Nanobody variants against a MazG domain from Myxococcota

The target was a protein from Myxococcota containing the putative catalytic core domain of the NTP pyrophosphohydrolase MazG. The site was an almost entirely helical surface on which hydrophobic side chains were mixed with several glutamates and an arginine.

Target sequence, possibly one domain of the protein: MKASVIRKLAKEHTLEELEAGAESIAENETDTLGVEGDDLGEKLTHVMLAIRIVSRMNAGEDLKDAFRAEMSAVREILENE

Starting nanobody (VHH): QVQLQESGGGLVQAGGSLRLSCAASGRADIIFETGWFRQAPGKEREFVAAVGSYVRVTYYADSVKGRFTISRDNAKNTVFLQMNSLKPEDTAVYYCAGRIRFPLNYSEGTFDYWGKGTQVTVSS

This is the structural model for those sequences.
Amino acid sequence: MKASVIRKLAKEHTLEELEAGAESIAENETDTLGVEGDDLGEKLTHVMLAIRIVSRMNAGEDLKDAFRAEMSAVREILENE
Amino acid sequence: QVQLQESGGGLVQAGGSLRLSCAASGRADIIFETGWFRQAPGKEREFVAAVGSYVRVTYYADSVKGRFTISRDNAKNTVFLQMNSLKPEDTAVYYCAGRIRFPLNYSEGTFDYWGKGTQVTVSS
Repeated sequence: MKASVIRKLAKEHTLEELEAGAESIAENETDTLGVEGDDLGEKLTHVMLAIRIVSRMNAGEDLKDAFRAEMSAVREILENE
Repeated sequence: QVQLQESGGGLVQAGGSLRLSCAASGRADIIFETGWFRQAPGKEREFVAAVGSYVRVTYYADSVKGRFTISRDNAKNTVFLQMNSLKPEDTAVYYCAGRIRFPLNYSEGTFDYWGKGTQVTVSS
């Protein structure tokens, strides 16, 4: 999982585009967005995190704050004792 | 942190039905997929079903397809497992599990959060 990939997706796509891309990966095993990732699971994880960031932005947060919030939450979980 | 709490287990006759619930609390919004596992005495924990939080995708183990239905109430951070046409082979402790990633497989090692389990006993 790479934070730079997630930030790029959130910057370059609308919520609707990301949701359609996630659905295509999950249901059709097809990456219509050209997402970076080692496999479809990692690609889907990148898209899902970008969806959360864009949802925050649509609710009024700027990209930097939304991105930091979601990456901090993910890092805290992955570093869980 | 995320906490998962199962409920709805119990004793039921073969052919009967039960509905399990899994309530998530804490930072439940970070869970991308919630599933159910079960473990019968002397056996390994096995995958039963899963449902996505944001992308509505469901997946079932072959042994439960057509009998069990997984669903999600996003407003309450609660996942349900409707179990119909129960068989004695379905007797197990059922565990709710959540994950923050979308790996390609449903092995127990891909799940990050676990409930304490609820007993389901199906009598002949």

All structures and binding outcomes here were predicted by computer, and none was measured. Residues are numbered sequentially along each chain, with no antibody numbering scheme. Each variant was made from, and compared with, the baseline, meaning the best design up to that point.

The first swap was P103S in CDR3. The proline had no contacts that could be trusted, because the starting nanobody could not be placed reliably on the target. Computed binding went up sharply, and the variant became the baseline. S103 itself only grazed target G41, too little to explain the gain. Proline restricts the backbone, so removing it may have let CDR3 bring neighbouring residues against the target.

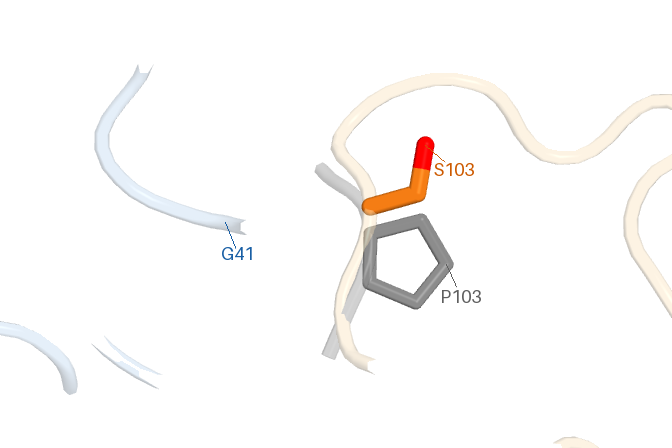
P103S beside target G41, with the old side chain in gray, the new one in orange and the target's residues in blue. These views use one predicted model apiece and draw its polar contacts as dashes; some don't hold up in repeat predictions, and the text doesn't count them.

In CDR1, I30L replaced an isoleucine that rested on target I77. Predicted binding was essentially unchanged, and the baseline kept I30. The leucine touched both A73 and I77 of the target. The two side chains are equal in size and similarly hydrophobic, and the added contact apparently counted for little in this setting.

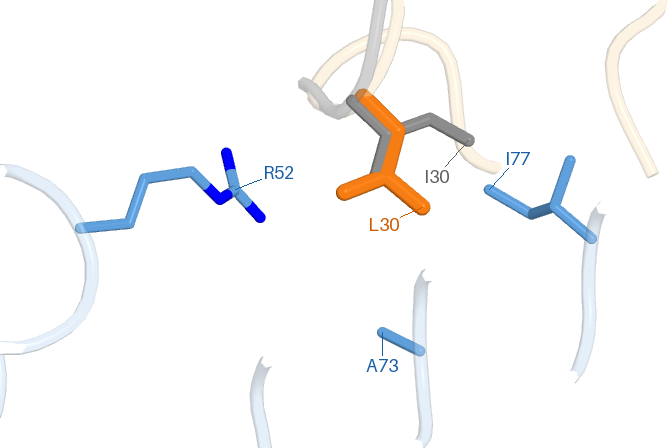
I30L with target R52, A73 and I77.

F32Y added a hydroxyl to a CDR1 ring that lay against target T45, M48, L49 and R52. Predicted binding was greatly reduced, and the swap was dropped. The variant had no dependable placement. The largely nonpolar patch around the ring may have offered neither room nor a hydrogen-bond partner for the hydroxyl.

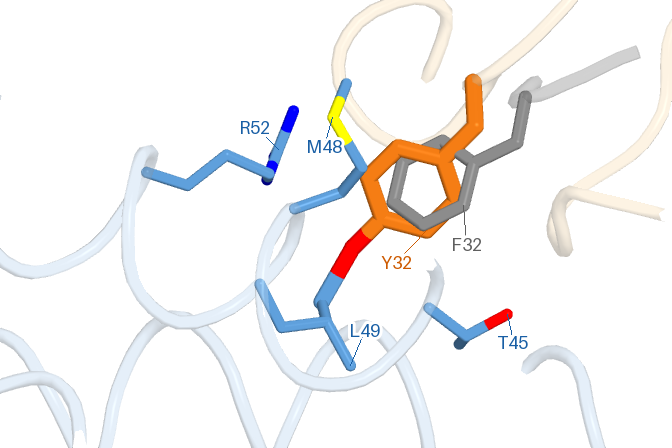
F32Y among target T45, M48, L49 and R52.

R27Y/D29N/R56D changed three charged residues. In CDR1, R27 brushed target A73, and D29 held target R52 through a salt bridge and a backbone hydrogen bond. In CDR2, R56 lay against target E27. Computed binding went far down, so the baseline stood. The nanobody shifted, Y27 and D56 made no lasting contact, and N29 kept only the hydrogen bond. Losing the salt bridge and bringing an acid near target E27 could both have hurt, but the swaps were not tested separately.

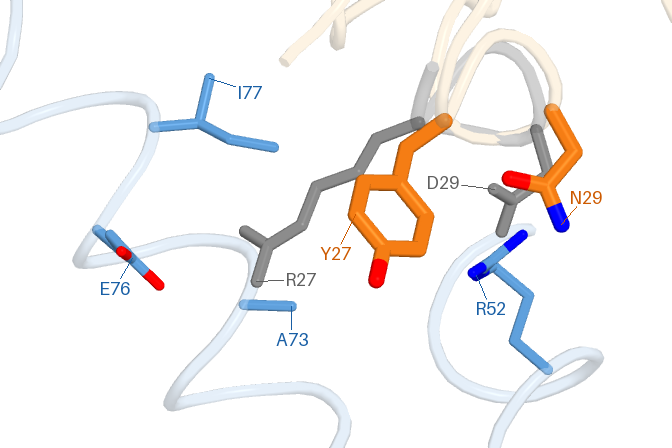
D29N and R27Y with target R52, A73, E76 and I77.

G52L put a side chain on a CDR2 glycine that had no consistent contact with the target. The result was a large drop in predicted binding, and G52 stayed. Binder L52 only skimmed target A26 and L44. Nearby, Y54 gained contacts with target I51 and R52, while V55 moved from target A26 to E19. The leucine may have displaced the loop without finding a snug place of its own.

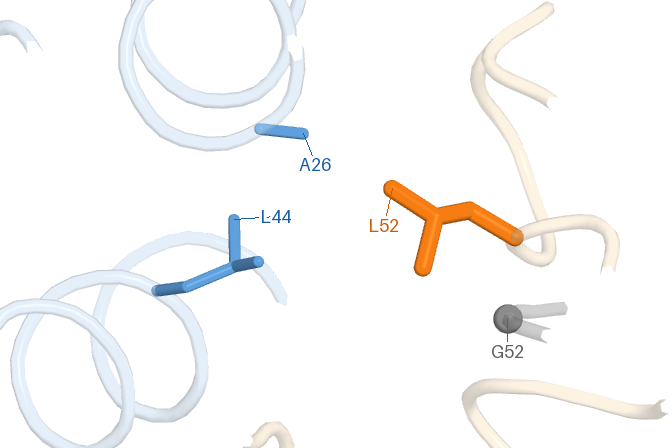
G52L near target A26 and L44.

F102H altered a CDR3 residue that covered target G41, L44 and M48 and made a backbone hydrogen bond to T45. Computed binding fell steeply, and the variant was set aside. No credible complex was obtained. Histidine is much more polar than phenylalanine and was probably a poor partner for the target's leucine and methionine.

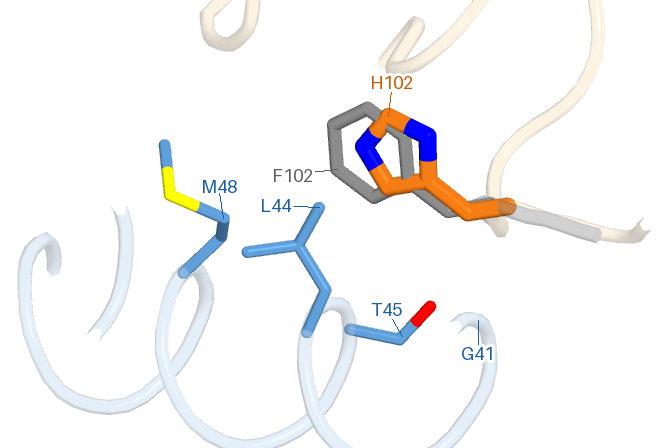
F102H with target G41, L44, T45 and M48.

F32H made the same exchange in CDR1, where the phenylalanine sat on target T45, M48, L49 and R52. Predicted binding was heavily reduced, leaving the baseline as it was. This variant could not be positioned with confidence either. A smaller, polar ring presumably gave up the hydrophobic packing against target M48 and L49.

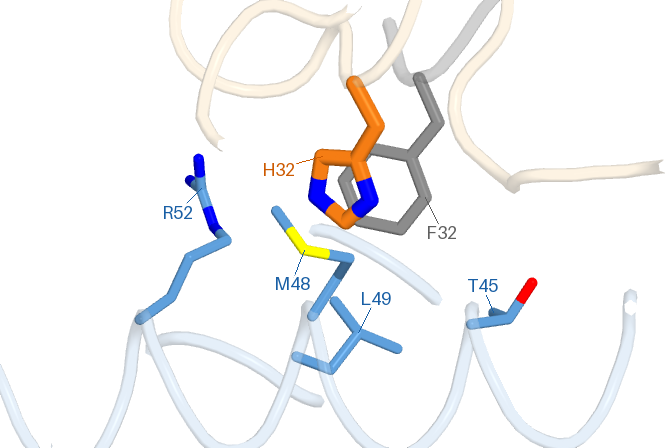
F32H with target T45, M48, L49 and R52.

I30T/F32I/F102Y changed three hydrophobic residues together. I30 had touched target I77, F32 the patch around M48 and L49, and F102 the patch around L44 and M48. Computed binding went down by a wide margin, and none of the swaps was kept. There was no reliable structure from which to read new contacts. Added polarity at 30 or 102 and the loss of the ring at 32 were all plausible causes.

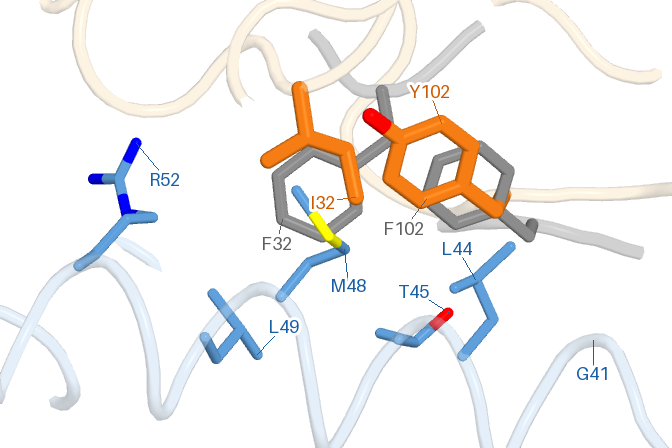
F102Y and F32I with target G41, L44, T45, M48, L49 and R52.

S103T added a methyl group to the serine that lightly touched target G41. Predicted binding was far lower, and serine was retained. The nanobody lost its defined placement, which so slight a contact did not explain. Threonine branches close to the backbone and, like the original proline, may have hindered a loop shape that serine allowed.

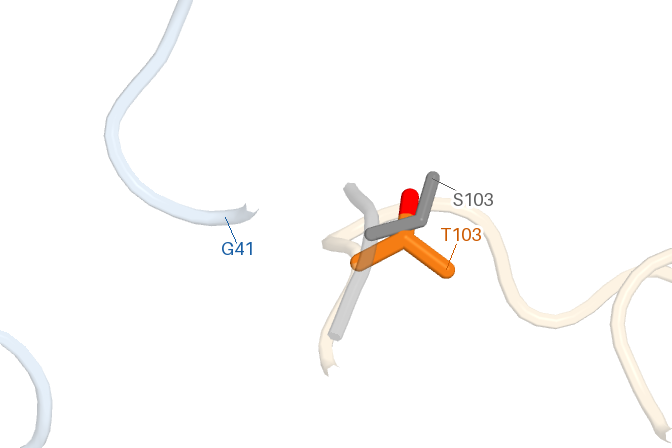
S103T beside target G41.

In R27H/I30Q/F102D, the outgoing residues were R27, at the edge of target A73, I30, on target I77, and F102, on target G41, L44 and M48. A large loss of computed binding followed, and the variant was discarded. Its position on the target was uncertain. Burying an aspartate against nonpolar side chains is usually costly, although either CDR1 swap could have contributed.

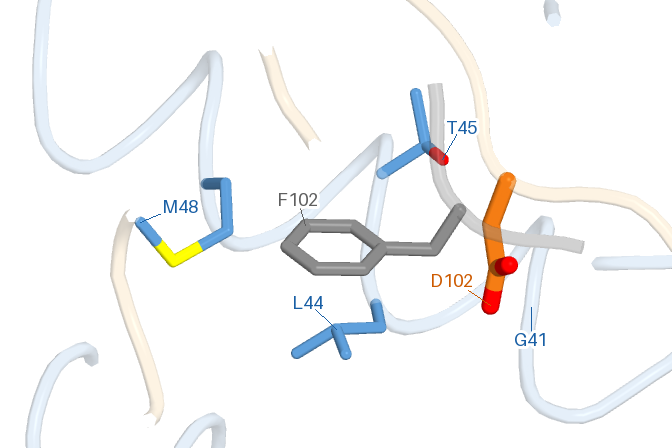
F102D with target G41, L44, T45 and M48, shown with the variant laid onto the baseline's pose.

Y54N/R56F/D112R involved two CDR2 residues, Y54 on target M48 and R56 on target E27, along with D112 in CDR3, which sat near the like-charged target E81. Predicted binding was strongly reduced, and the baseline did not change. No trustworthy arrangement emerged. Reversing the charge at 112 could in principle have relieved repulsion, but any benefit may have been outweighed by the CDR2 changes, such as removing the ring from target M48.

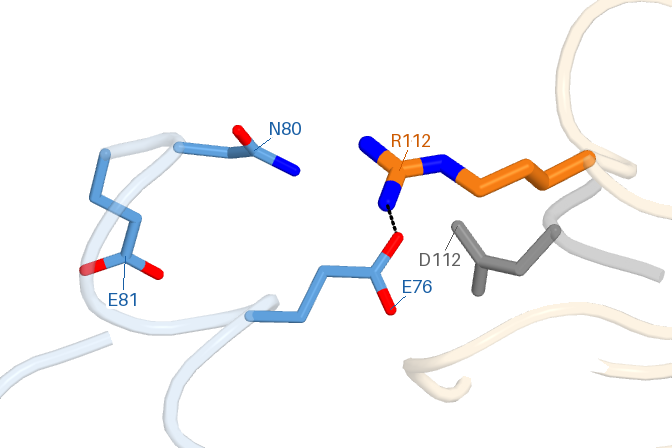
D112R with target E76, N80 and E81.

G52L/F102L/L104M combined swaps at G52 and L104, neither in steady contact with the target, with one at F102, which covered target G41, L44 and M48. Predicted binding was greatly improved, and all three swaps joined S103 in the baseline. L52 now lay against target L44 and M48. L102 touched the same pair and kept the backbone hydrogen bond to T45, while M104 in CDR3 reached target L40. Elsewhere, I30 gained target R52 and V74, Y54 gained I51, and V55 lost A26.

Since G52L alone had been harmful, its effect evidently depended on the accompanying swaps. One reading is that the smaller residue at 102 made room for L52, letting two leucines share a patch that leucine and phenylalanine could not. The contribution of M104 was not isolated.

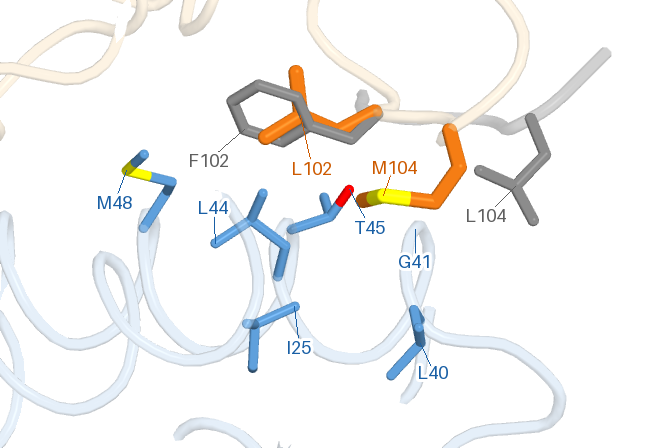
F102L and L104M with target I25, L40, G41, L44, T45 and M48.

F32Y was then made on the new baseline, in which F32 contacted target M48, L49 and R52. Computed binding dropped a long way, and phenylalanine stayed. This time the tyrosine could be placed, and it touched the same three residues, but I30 lost target V74 while V55 picked up E23. Accommodating the hydroxyl may have nudged CDR1 away, or buried a polar group without a partner.

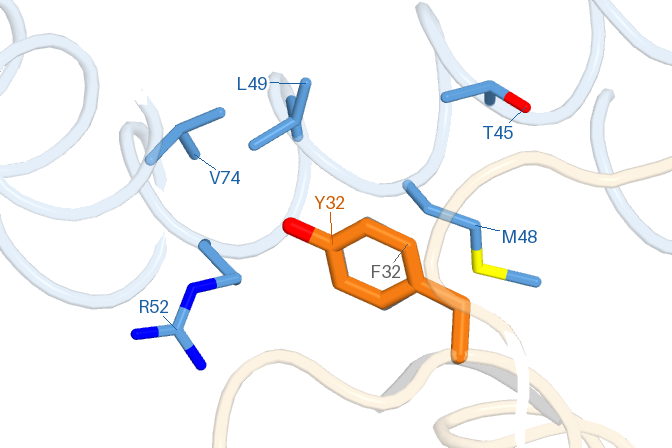
F32Y with target T45, M48, L49, R52 and V74.

L52V/Y59F/M104F replaced L52, on target L44 and M48, and M104, on target L40, together with Y59 in CDR2, which leaned on target A26 and hydrogen-bonded to its backbone. Predicted binding was much reduced, and the variant was not carried forward. V52 scarcely reached target M48, and F59 lost the hydrogen bond and only brushed A26. F104 spread over target I25, A26, E29 and L40, yet that wider contact did not rescue the variant. Thinner packing at 52 or excess bulk at 104 might have been responsible.

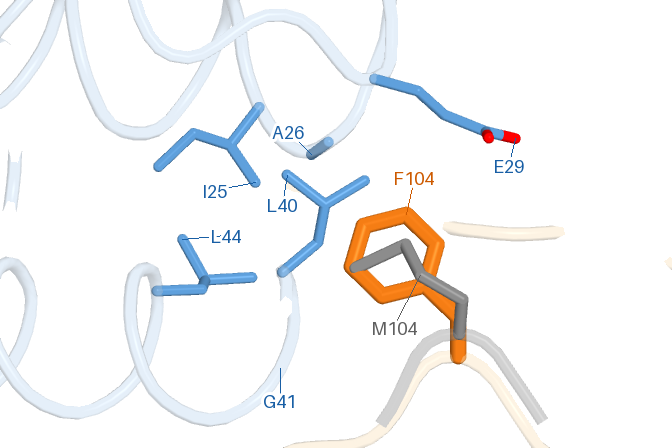
M104F with target I25, A26, E29, L40, G41 and L44.

Y59G removed the whole side chain that touched target A26 and bonded to its backbone. Computed binding stayed about level, and the baseline kept Y59. The glycine made no persistent contact. The tyrosine's interactions therefore seemed dispensable, which suggested that the preceding loss owed more to positions 52 or 104 than to the missing hydrogen bond.

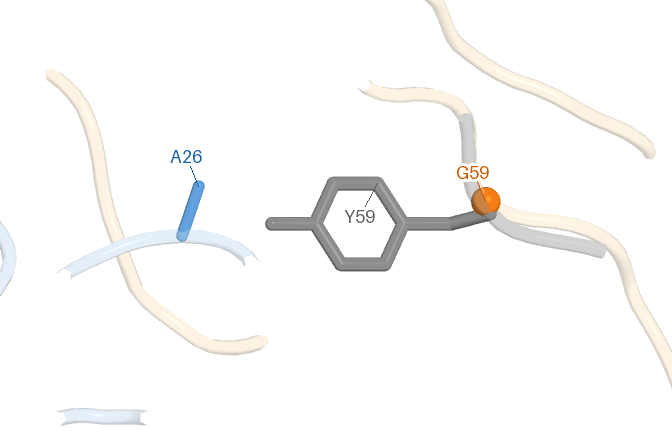
Y59G beside target A26.

L52R exchanged the leucine on target L44 and M48 for a long, positively charged residue. Predicted binding fell drastically, and L52 was kept. The variant had no well-defined position on the target. The charge probably could not be accommodated on this nonpolar patch.

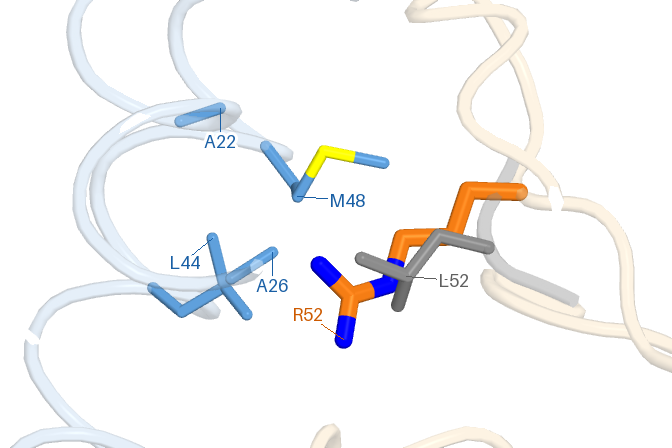
L52R with target A22, A26, L44 and M48.

I30L was tried again, now that the isoleucine contacted target R52 and V74 as well as I77. Computed binding went up, and L30 entered the baseline. The leucine kept those contacts and added target A73. Binder Y113 gained a hydrogen bond to target E81, although D112 also came close to that like charge and R27 lost contact with target I77. The same swap had earlier been neutral, so the intervening changes may have seated CDR1 where the shape of leucine was useful.

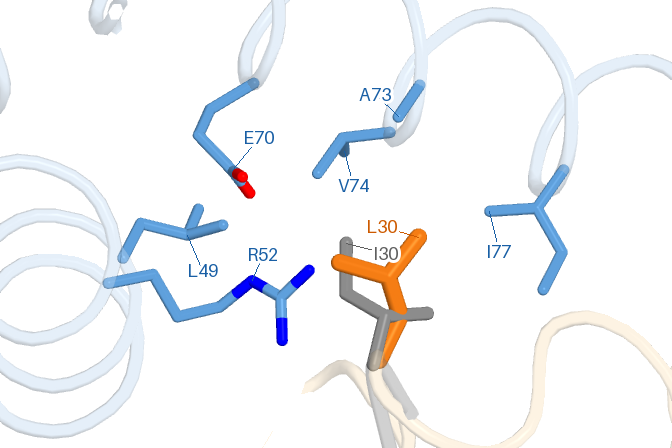
I30L with target L49, R52, E70, A73, V74 and I77.

F32W enlarged the ring that lay on target T45, M48, L49 and R52. Predicted binding was severely reduced, and the swap was rejected. The tryptophan kept target M48, L49 and R52 but not T45, while in CDR3 I100 lost target I77 and L102 lost M48. The larger ring likely pushed neighbouring parts of the interface apart.

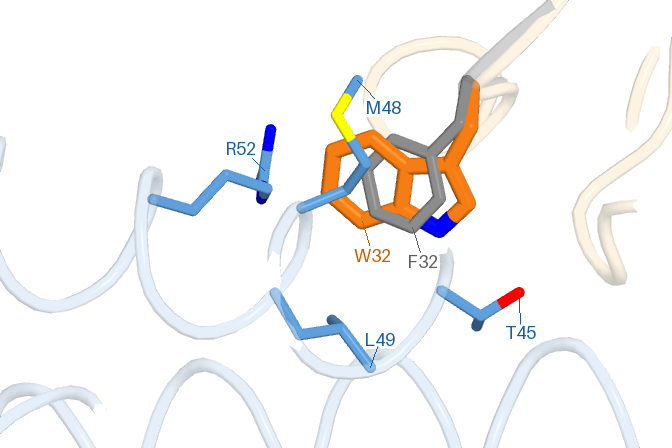
F32W with target T45, M48, L49 and R52.

The best design overall was I30L/G52L/F102L/P103S/L104M. Its predicted binding was far above that of the start, and its interface was modelled with confidence.

Final sequence: QVQLQESGGGLVQAGGSLRLSCAASGRADLIFETGWFRQAPGKEREFVAAVLSYVRVTYYADSVKGRFTISRDNAKNTVFLQMNSLKPEDTAVYYCAGRIRLSMNYSEGTFDYWGKGTQVTVSS

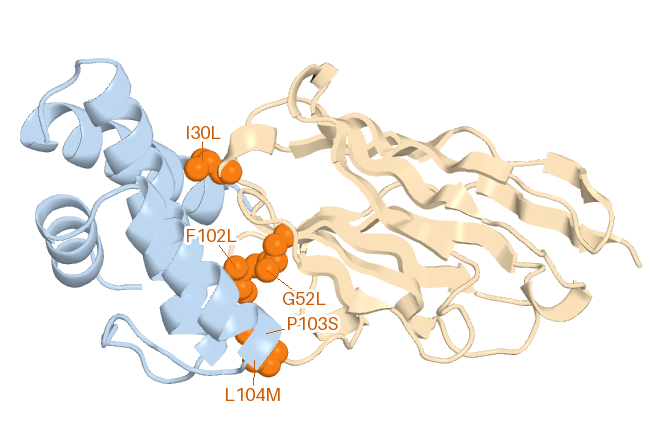
The whole final complex, with the target in pale blue, the nanobody in pale orange and side chains that differ from the start as orange spheres.

The predictions favored closely fitted hydrophobic side chains over the target surface formed by L44, T45, M48 and L49. Binder position 32 needed phenylalanine, as tyrosine, histidine and tryptophan each lowered computed binding greatly. Leucines at 52 and 102 shared target L44 and M48 and were favored as a set with M104 on target L40. Once those were present, leucine was preferred to isoleucine at 30, facing target A73, V74 and I77. Serine was favored over proline and threonine at 103, probably for loop shape.

Around this core, the best design kept binder D29 paired with target R52, Y54 on target M48, I51 and R52, and Y113 bonded to target E81, although none was tested alone. Y59 appeared optional. The predictions argued against polar or charged side chains at 32, 52 and 102, against extra bulk at 32, and against introducing L52 without the accompanying CDR3 swaps.